The target is the archaeal large ribosomal subunit protein eL14.

Target sequence: MVKVIDVGRVVVKVLGREAGRKAVVVDIVDENYVVITGPKSLSGVRRRRVNINHIEPTDKKIEIKKGASDEEVLKALEAAGLVEYMKERVKPKLFEITPADVK

Starting nanobody, numbered sequentially along the chain: EVQLVESGGGLVQAGGSLRLFCAASGFTISRYSFAWLRQAPGKRREWVAYIDNVGETEYADSVRDRFTISRDNAKNTVSLQMNSLKPEDTAIYFCAARGYTERGGRIYQDSSVHWGQGTQVTVSS

Modelled complex:
Amino acid sequence: MVKVIDVGRVVVKVLGREAGRKAVVVDIVDENYVVITGPKSLSGVRRRRVNINHIEPTDKKIEIKKGASDEEVLKALEAAGLVEYMKERVKPKLFEITPADVK
Amino acid sequence: EVQLVESGGGLVQAGGSLRLFCAASGFTISRYSFAWLRQAPGKRREWVAYIDNVGETEYADSVRDRFTISRDNAKNTVSLQMNSLKPEDTAIYFCAARGYTERGGRIYQDSSVHWGQGTQVTVSS
């Protein structure tokens, strides 16, 4: 039911022009904000601070240090076999559940 | 027990305005984001407007500059002001909410979304 937003977590953007694009959490700023990167070369998401309501965590996580560079993130993604996964755009789950799905 | 109840729907002529309300009970909305979605006859449900927990908003292109989402944490409500209504805005409108919790320095996002029952908006030509 709940999923963790932590350093190394792959997340999906839920809003705006980047909706459905994936990124990796590289820092937790506070209870409301994190820093993410695609990196831009993979998913088109540039490194930046975002409100946690604008992302959805996935079950994919890579092992990186807080503040890891885009190069370090890319290497970790390659090692985890997630490069093609990061390139895939998906429909954010926030809008998939309907009243009809609850009996 | 968590509930969202929409109100304010009805019949209105093209060019008119309506204001929808989404009243939350059983929880306080301060750590929740909200969306309005709509479903027209024979169409898939579509996202209309969104407001995050700090008050930042986003809109679908089809309603941008005509609809305004707002929140009132003191009244535990979210509203949707709909101006310059068109027949194609005819739909059942739903509010939906998702929250998060913070424990031990970790952020947990609830994958469950709370939904209202919906309110009908009909725009006549």
């Amino acid at each position: 039911m709940v999923k963790v937003i932590d350093v190394g977590r792959v997340v999906v953007k839920v809003l705006g022009r980047e909706a459905g694009r994936k990124a990796v959490v590289v820092d937790i700023v506070d209870e409301n904000y994190v820093v993410i990167t695609g990196p831009k070369s993979l998913s088109g998401v540039r490194r930046r601070r975002v409100n946690i309501n604008h992302i959805e965590p996935t079950d994919k996580k890579i092992e990186i240090k807080k503040g890891a560079s885009d190069e370090e993130v890319l290497k970790a993604l390659e090692a985890a076999g997630l490069v093609e996964y990061m390139k895939e755009r998906v429909k954010p789950k926030l809008f998939e559940i309907t009243p009809a799905d609850v009996k | 027990e968590v509930q969202l109840v929409e109100s304010g729907g009805g019949l209105v002529q093209a060019g008119g305005s309506l204001r929808l309300f989404c009243a939350a009970s059983g929880f306080t909305i301060s750590r929740y984001s909200f969306a309005w979605l709509r479903q027209a006859p024979g169409k898939r449900r579509e996202w209309v407007a969104y407001i995050d927990n700090v008050g930042e908003t986003e809109y679908a292109d089809s309603v941008r500059d005509r609809f305004t989402i707002s929140r009132d944490n003191a009244k535990n409500t979210v509203s949707l002001q709909m101006n310059s209504l068109k027949p194609e805005d005819t739909a059942i409108y739903f509010c939906a909410a998702r929250g998060y919790t913070e424990r031990g320095g970790r952020i947990y996002q609830d994958s469950s979304v709370h939904w209202g029952q919906g309110t009908q908006v009909t725009v006549s030509s």

Every structure and outcome described here is a computational prediction rather than a measurement.

## Step 1: I107K

The change I107K places a lysine in the binder's CDR3, where the isoleucine rests against target I5 and I52 and shares a backbone hydrogen bond with I5. The variant underperforms the starting design in silico, so the latter remains the template. No reliable binding geometry emerges, but a charged amine is plausibly a poor partner for these aliphatic target side chains.

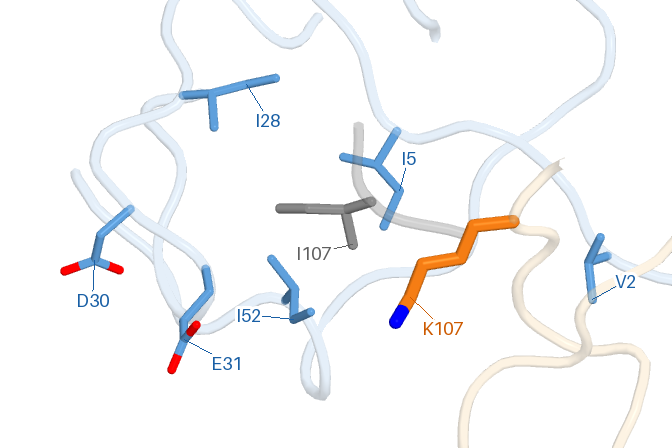
I107K overlaid on the earlier design's pose, with the old side chain in gray, the new one in orange and target residues, including I5, E31 and I52, in blue. Only one of the repeated predictions is pictured each time, with dashes for its possible hydrogen bonds; only those that persist from model to model count as bonds in the text.

## Step 2: Y50L and R98T

Y50L replaces a CDR2 tyrosine that touches target L15, L94 and F95 and hydrogen-bonds to the backbone of target N53. R98T replaces a CDR3 arginine that forms a salt bridge with target E56. The pair is computed to be unfavorable and is dropped. The variant's placement is uncertain. Neither new side chain can supply its predecessor's polar interaction, so either could be responsible.

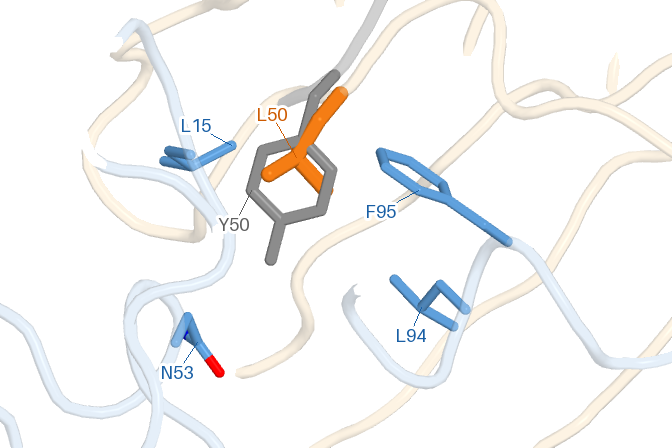
Y50L with target L15, N53, L94 and F95.

## Step 3: Y100F and D110V

In CDR3, Y100F removes the hydroxyl from a ring lying against target I52, while D110V replaces an aspartate with no lasting target contact. Together they are expected to hurt, and the template stays. The complex is too uncertain to yield contacts. Possible causes are the missing hydroxyl or an effect of valine on the loop's shape.

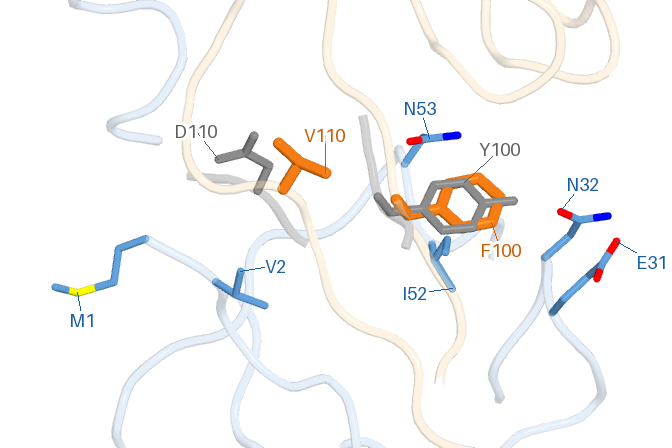
Y100F and D110V with target residues including M1, V2, I52 and N53.

## Step 4: E102K

E102K reverses the charge of a CDR3 residue that has no persistent contact with the target. The modelled interface improves, and this variant becomes the template. The lysine lies against target D30 and E31. A positive side chain probably suits this acidic patch, which would tend to repel the original glutamate.

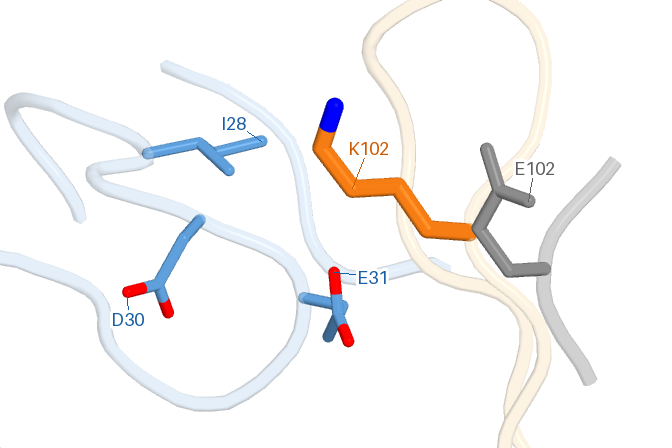
E102K with target I28, D30 and E31.

## Step 5: Y50R

Y50R puts arginine in place of the CDR2 tyrosine, which in the template contacts target L15, N53, L94 and F95 and hydrogen-bonds to the backbone of that asparagine. The modelled interaction gets much weaker, and the change is discarded. Although no dependable pose is obtained, the likely problem is the cost of burying a charged group among largely nonpolar residues.

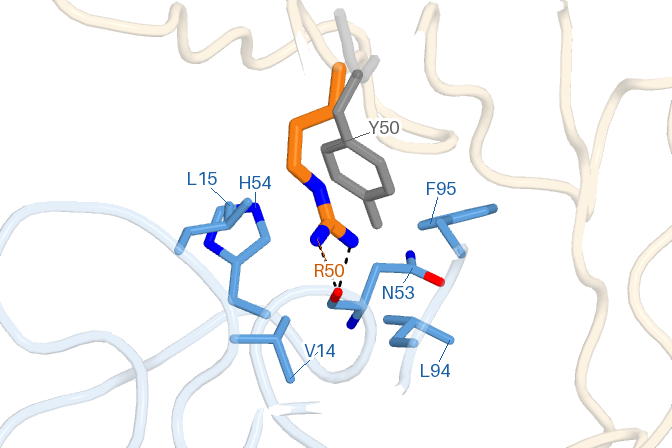
Y50R with target residues including L15, N53, L94 and F95.

## Step 6: T101W

T101W introduces a large aromatic ring at a CDR3 position that does not consistently touch the target. This change is computed to be unfavorable and is not kept. The tryptophan reaches target V2, and binder V113 meets target I97, but hydrogen bonds from binder S33 to target N53 and from binder Q109 to target E56 disappear. The added nonpolar contact apparently fails to repay the disturbance elsewhere.

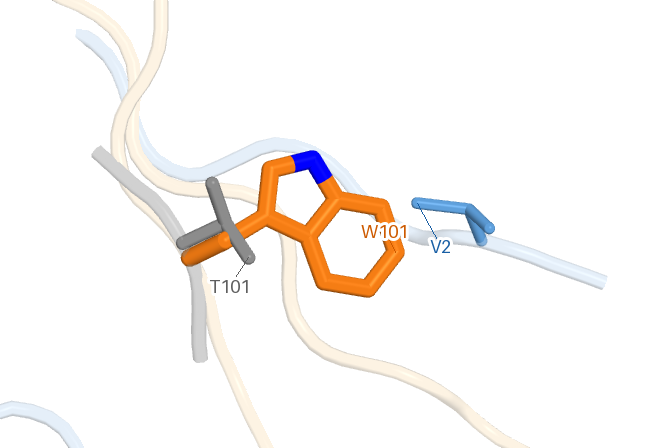
T101W with target V2.

## Step 7: F34L

F34L shrinks a CDR1 phenylalanine that only grazes target F95. The modelled interface deteriorates, so phenylalanine stays. Leucine makes no lasting target contact, and the hydrogen bond between binder Q109 and target E56 is lost. This position usually points into the nanobody core, so it may matter chiefly as support for the binding loops.

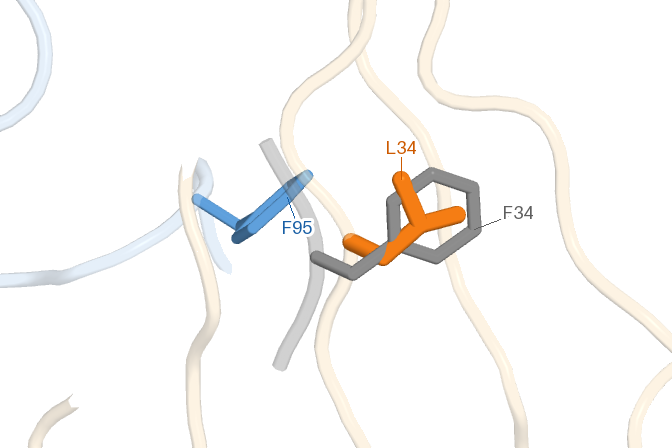
F34L with target F95.

## Step 8: Y50W

Y50W enlarges the CDR2 ring that sits against target L15, N53, L94 and F95 and bonds to the target backbone at N53. In silico, the variant underperforms the template and is set aside. Tryptophan touches target L15, N53, H54 and F95, but lacks both the L94 contact and the hydrogen bond. Taken with the arginine result, this suggests that the site suits tyrosine's particular shape and chemistry, and that aromatic character alone is insufficient.

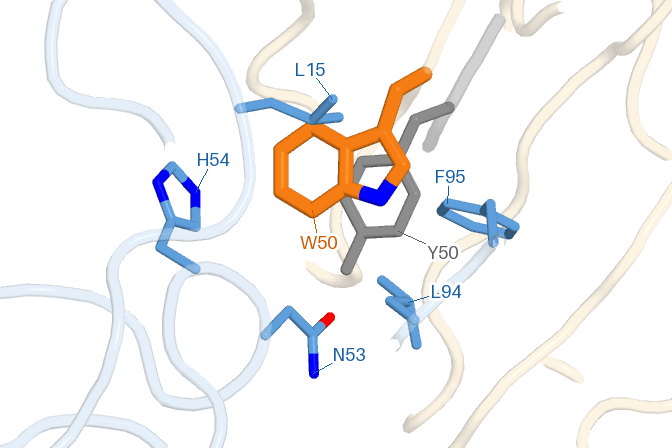
Y50W with target L15, N53, H54, L94 and F95.

## Step 9: A96M and Q109H

Both changes fall in CDR3. A96M lengthens a side chain touching target F95, and Q109H replaces a glutamine that contacts target K3, pairs with its backbone and hydrogen-bonds to target E56. The combination is expected to hurt considerably and is not adopted.

Methionine still touches target F95. Histidine keeps the K3 interactions and exchanges the E56 bond for contacts with target I5 and P57 and a bond to the backbone of target I55. The binder shifts, separating its W47 from target L94, its D52 from target N51 and its R98 from target F95, while other contacts form. Crowding by methionine could drive this movement, but neither change is tested alone.

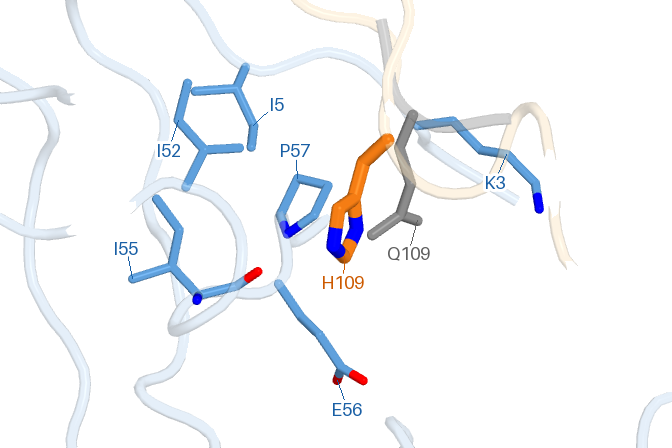
Q109H with target residues including K3, I5, I55, E56 and P57.

## Step 10: R106I

R106I replaces a CDR3 arginine that leans on target V4 and forms a salt bridge with target D6, while lying near the similarly charged target K61. The variant underperforms by a wide margin in silico, and arginine is retained. The new complex cannot be placed reliably. Losing the attraction to D6 may cost more than is gained by relieving repulsion from K61.

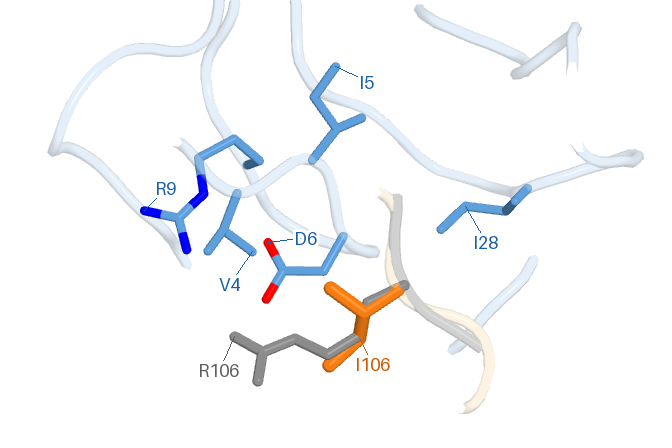
R106I with target V4, I5, D6, R9 and I28.

## Step 11: N53D

N53D converts an amide to a carboxylate in CDR2, where binder N53 hydrogen-bonds to target N32 and target N53. The change is computed to be strongly unfavorable and is rejected. No trustworthy geometry is available. Aspartate is close to asparagine in size, so the probable causes are its lack of a side-chain hydrogen-bond donor and its negative charge.

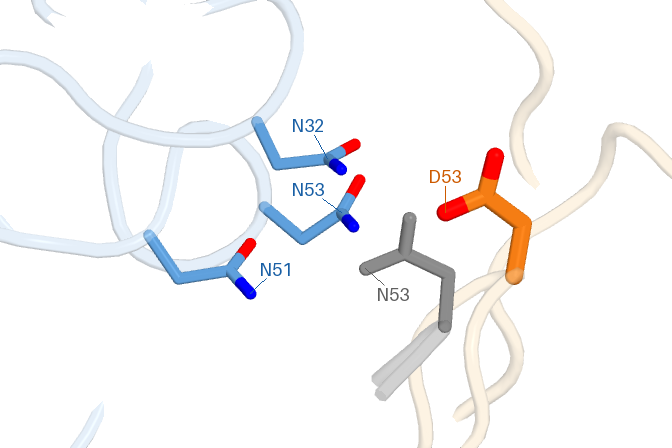
Binder N53D with target N32, N51 and N53.

## Step 12: Q109F and S111P

In CDR3, Q109F replaces the glutamine that lies along target K3, pairs with its backbone and hydrogen-bonds to target E56. S111P replaces a serine that has no stable target contact in the template. The modelled interaction gets much stronger, and both changes join E102K in the new template.

Phenylalanine preserves the backbone pairing and rests against target K3, E56 and P57. Binder R31 and S33 gain backbone hydrogen bonds to target N53, and binder W47 reaches target V102. In exchange, binder S33 loses its earlier bond to target N53, binder Y100 leaves that residue, and binder K102 leaves target E31. The ring may fit well against the target proline and neighboring methylene groups, while binder P111 may stiffen the loop, but their contributions cannot be separated.

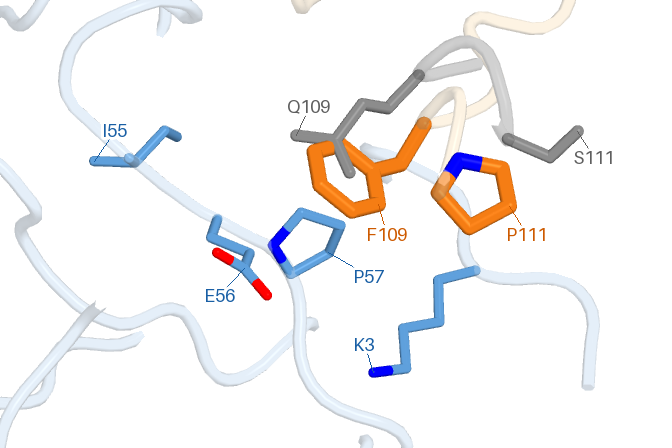
Q109F and S111P with target K3, I55, E56 and P57.

## Step 13: D110N

D110N neutralizes the CDR3 aspartate between binder F109 and P111, a residue without sustained target contact. The modelled interface deteriorates sharply, so aspartate is kept. Asparagine does not engage the target either. Some contacts appear elsewhere, including a bond from binder Y50 to the backbone of target N53, while others vanish, including those of binder S33 with target N53 and binder V54 with target N32. These exchanges do not readily explain so large an effect, and a role for aspartate in shaping the loop remains conjecture.

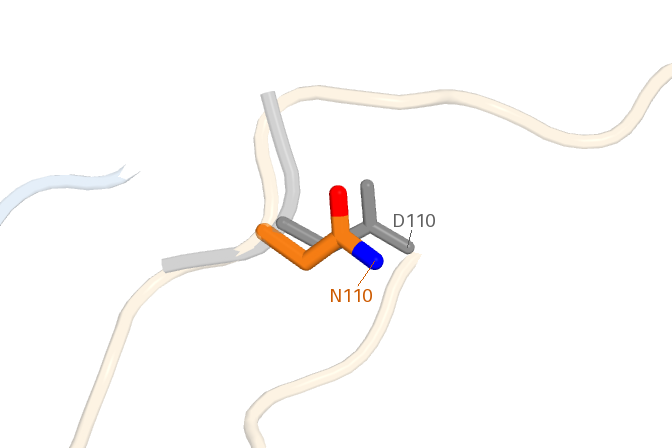
D110N, with no target residue near enough to be drawn.

## Step 14: D52S

D52S shortens a CDR2 aspartate that hydrogen-bonds to target N51 and H54 and touches target N53. It is expected to hurt substantially and is not carried forward. Serine only brushes these residues, and binder W47 loses contact with target V102. A small hydroxyl probably cannot span the polar groups that the carboxylate links.

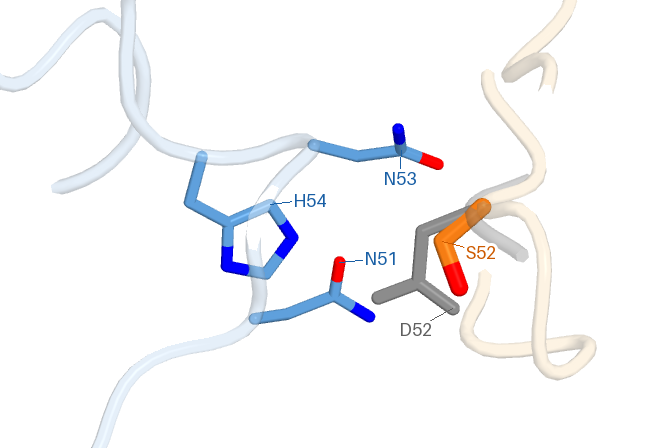
D52S with target N51, N53 and H54.

## Step 15: R98S

R98S truncates the CDR3 arginine that forms a salt bridge with target E56, bonds to the backbone of target K93 and lies across target L94 and F95. The modelled interaction gets far weaker, leaving the template unchanged. Serine makes only glancing contact with target N53 and I97, and binder D52 loses its hold on target N51 and N53. Arginine seems to serve both as a charged partner and as a long packing surface, consistent with the result for the pair containing R98T.

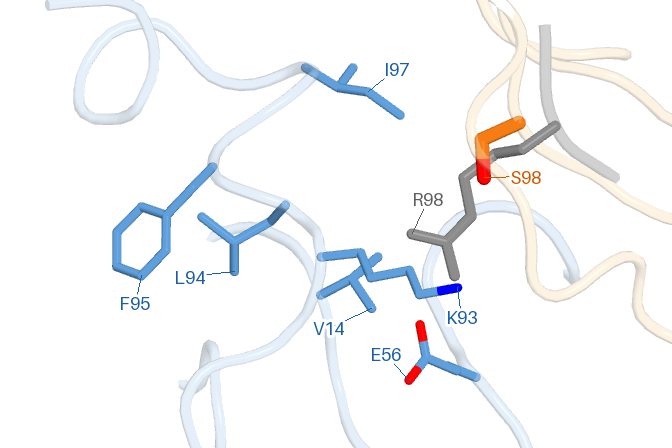
R98S with target residues including E56, K93, L94 and F95.

## Step 16: N53Y and F109Y

N53Y replaces the CDR2 asparagine that hydrogen-bonds to target N32, N51 and N53. F109Y adds a hydroxyl to the CDR3 ring resting on target K3, E56 and P57. This variant greatly underperforms the template in silico and is dropped. Its binding geometry is unresolved. Tyrosine may be too bulky for the polar site around binder position 53, although the change at 109 could also contribute.

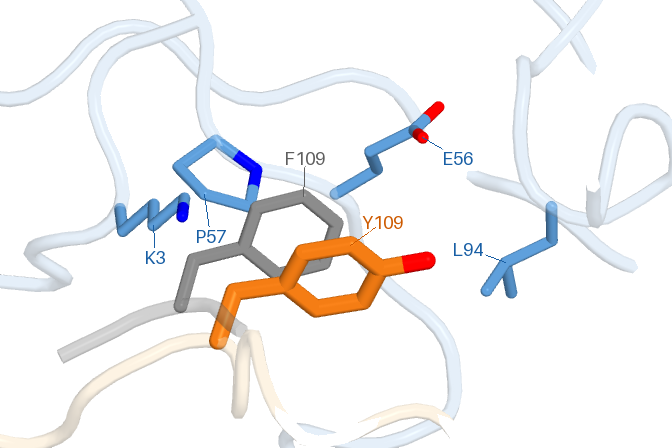
F109Y with target K3, E56, P57 and L94.

## Step 17: S33Y and N53H

S33Y enlarges a CDR1 serine that touches target N53 and makes a backbone hydrogen bond with it. N53H alters the CDR2 asparagine bonded to target N32, N51 and N53. The pair is computed to be highly unfavorable, and neither change is kept.

Tyrosine contacts target N53 and L94 without the backbone bond, while histidine retains bonds to target N32 and N53 but not N51. The binder moves, its K102 gaining a salt bridge with target E31 as its W47 and V54 leave target V102 and N32, respectively. Added bulk around target N53 may force the shift, with either change or both to blame.

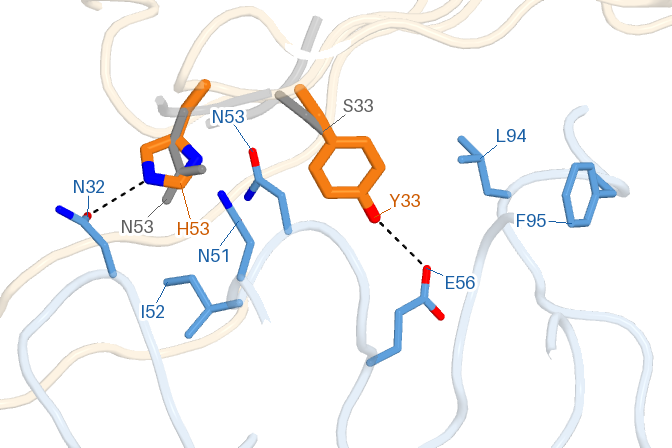
Binder N53H and S33Y with target residues including N32, N51, N53 and L94.

## Step 18: F109Y and S112G

F109Y modifies the CDR3 residue that pairs with the backbone of target K3 and covers K3, E56 and P57. S112G removes a nearby side chain with no regular target contact. The modelled interface deteriorates markedly, and the template stands. Tyrosine keeps the phenylalanine's contacts and adds a hydrogen bond to target E56, so the contacts do not account for the outcome. Glycine may loosen the loop, or the hydroxyl may be costly to strip of water, but F109Y is never tested alone.

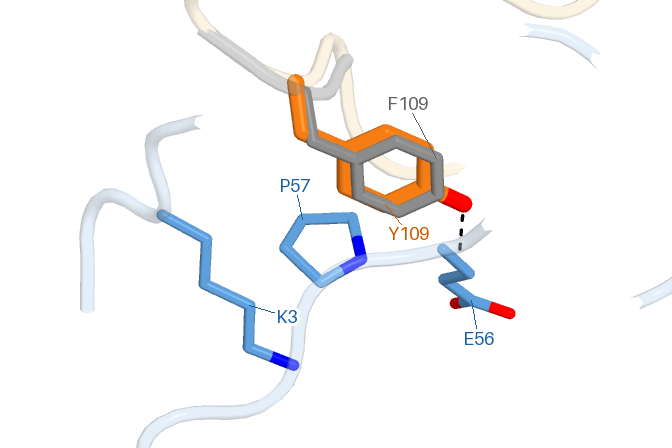
F109Y with target K3, E56 and P57.

## Final design

The best design is the template from step 12, which carries E102K, Q109F and S111P. It far outperforms the starting nanobody in silico, and its interface is predicted with confidence.

Final sequence: EVQLVESGGGLVQAGGSLRLFCAASGFTISRYSFAWLRQAPGKRREWVAYIDNVGETEYADSVRDRFTISRDNAKNTVSLQMNSLKPEDTAIYFCAARGYTKRGGRIYFDPSVHWGQGTQVTVSS

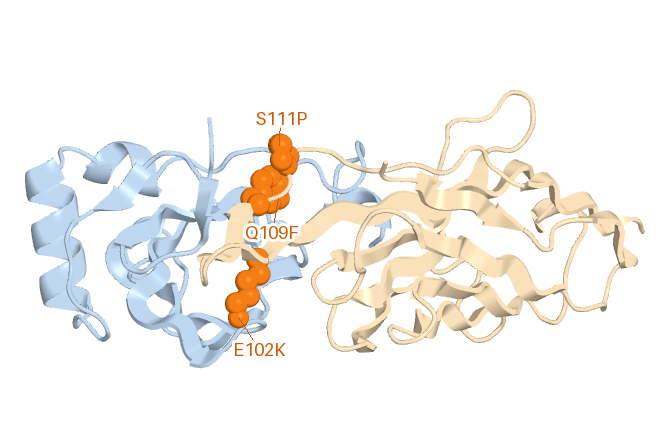
The final complex, with the target in pale blue, the binder in pale orange and the side chains changed by E102K, Q109F and S111P as orange spheres.

## What the predictions favor

The predictions favor a CDR3 whose backbone pairs with target I5 and K3 through binder positions 107 and 109, with a nonpolar side chain at 107 and phenylalanine at 109 accompanied by proline at 111. They also favor basic residues near target acids: arginine at 98 for E56, arginine at 106, and lysine over glutamate at 102. The last two meet target D6 and D30/E31, respectively, in earlier templates, though neither is a steady contact in the final model.

Target L15, L94 and F95 form a nonpolar surface covered by binder W47, Y50, A96 and the long chain of R98, with tyrosine preferred among the residues tried at 50. The polar cluster of target N32, N51, N53 and H54 is best served by compact hydrogen-bonding residues, namely binder S33, D52 and N53.

The models argue against positive charge at binder positions 50 and 107, negative charge at 53, and shortening to serine at 52 or 98. Added bulk at 33, 53 or 96 is also suspect, although it is tested only in paired changes. Finally, they favor retaining binder F34, T101 and D110, since even a residue with little direct target contact can be costly to replace.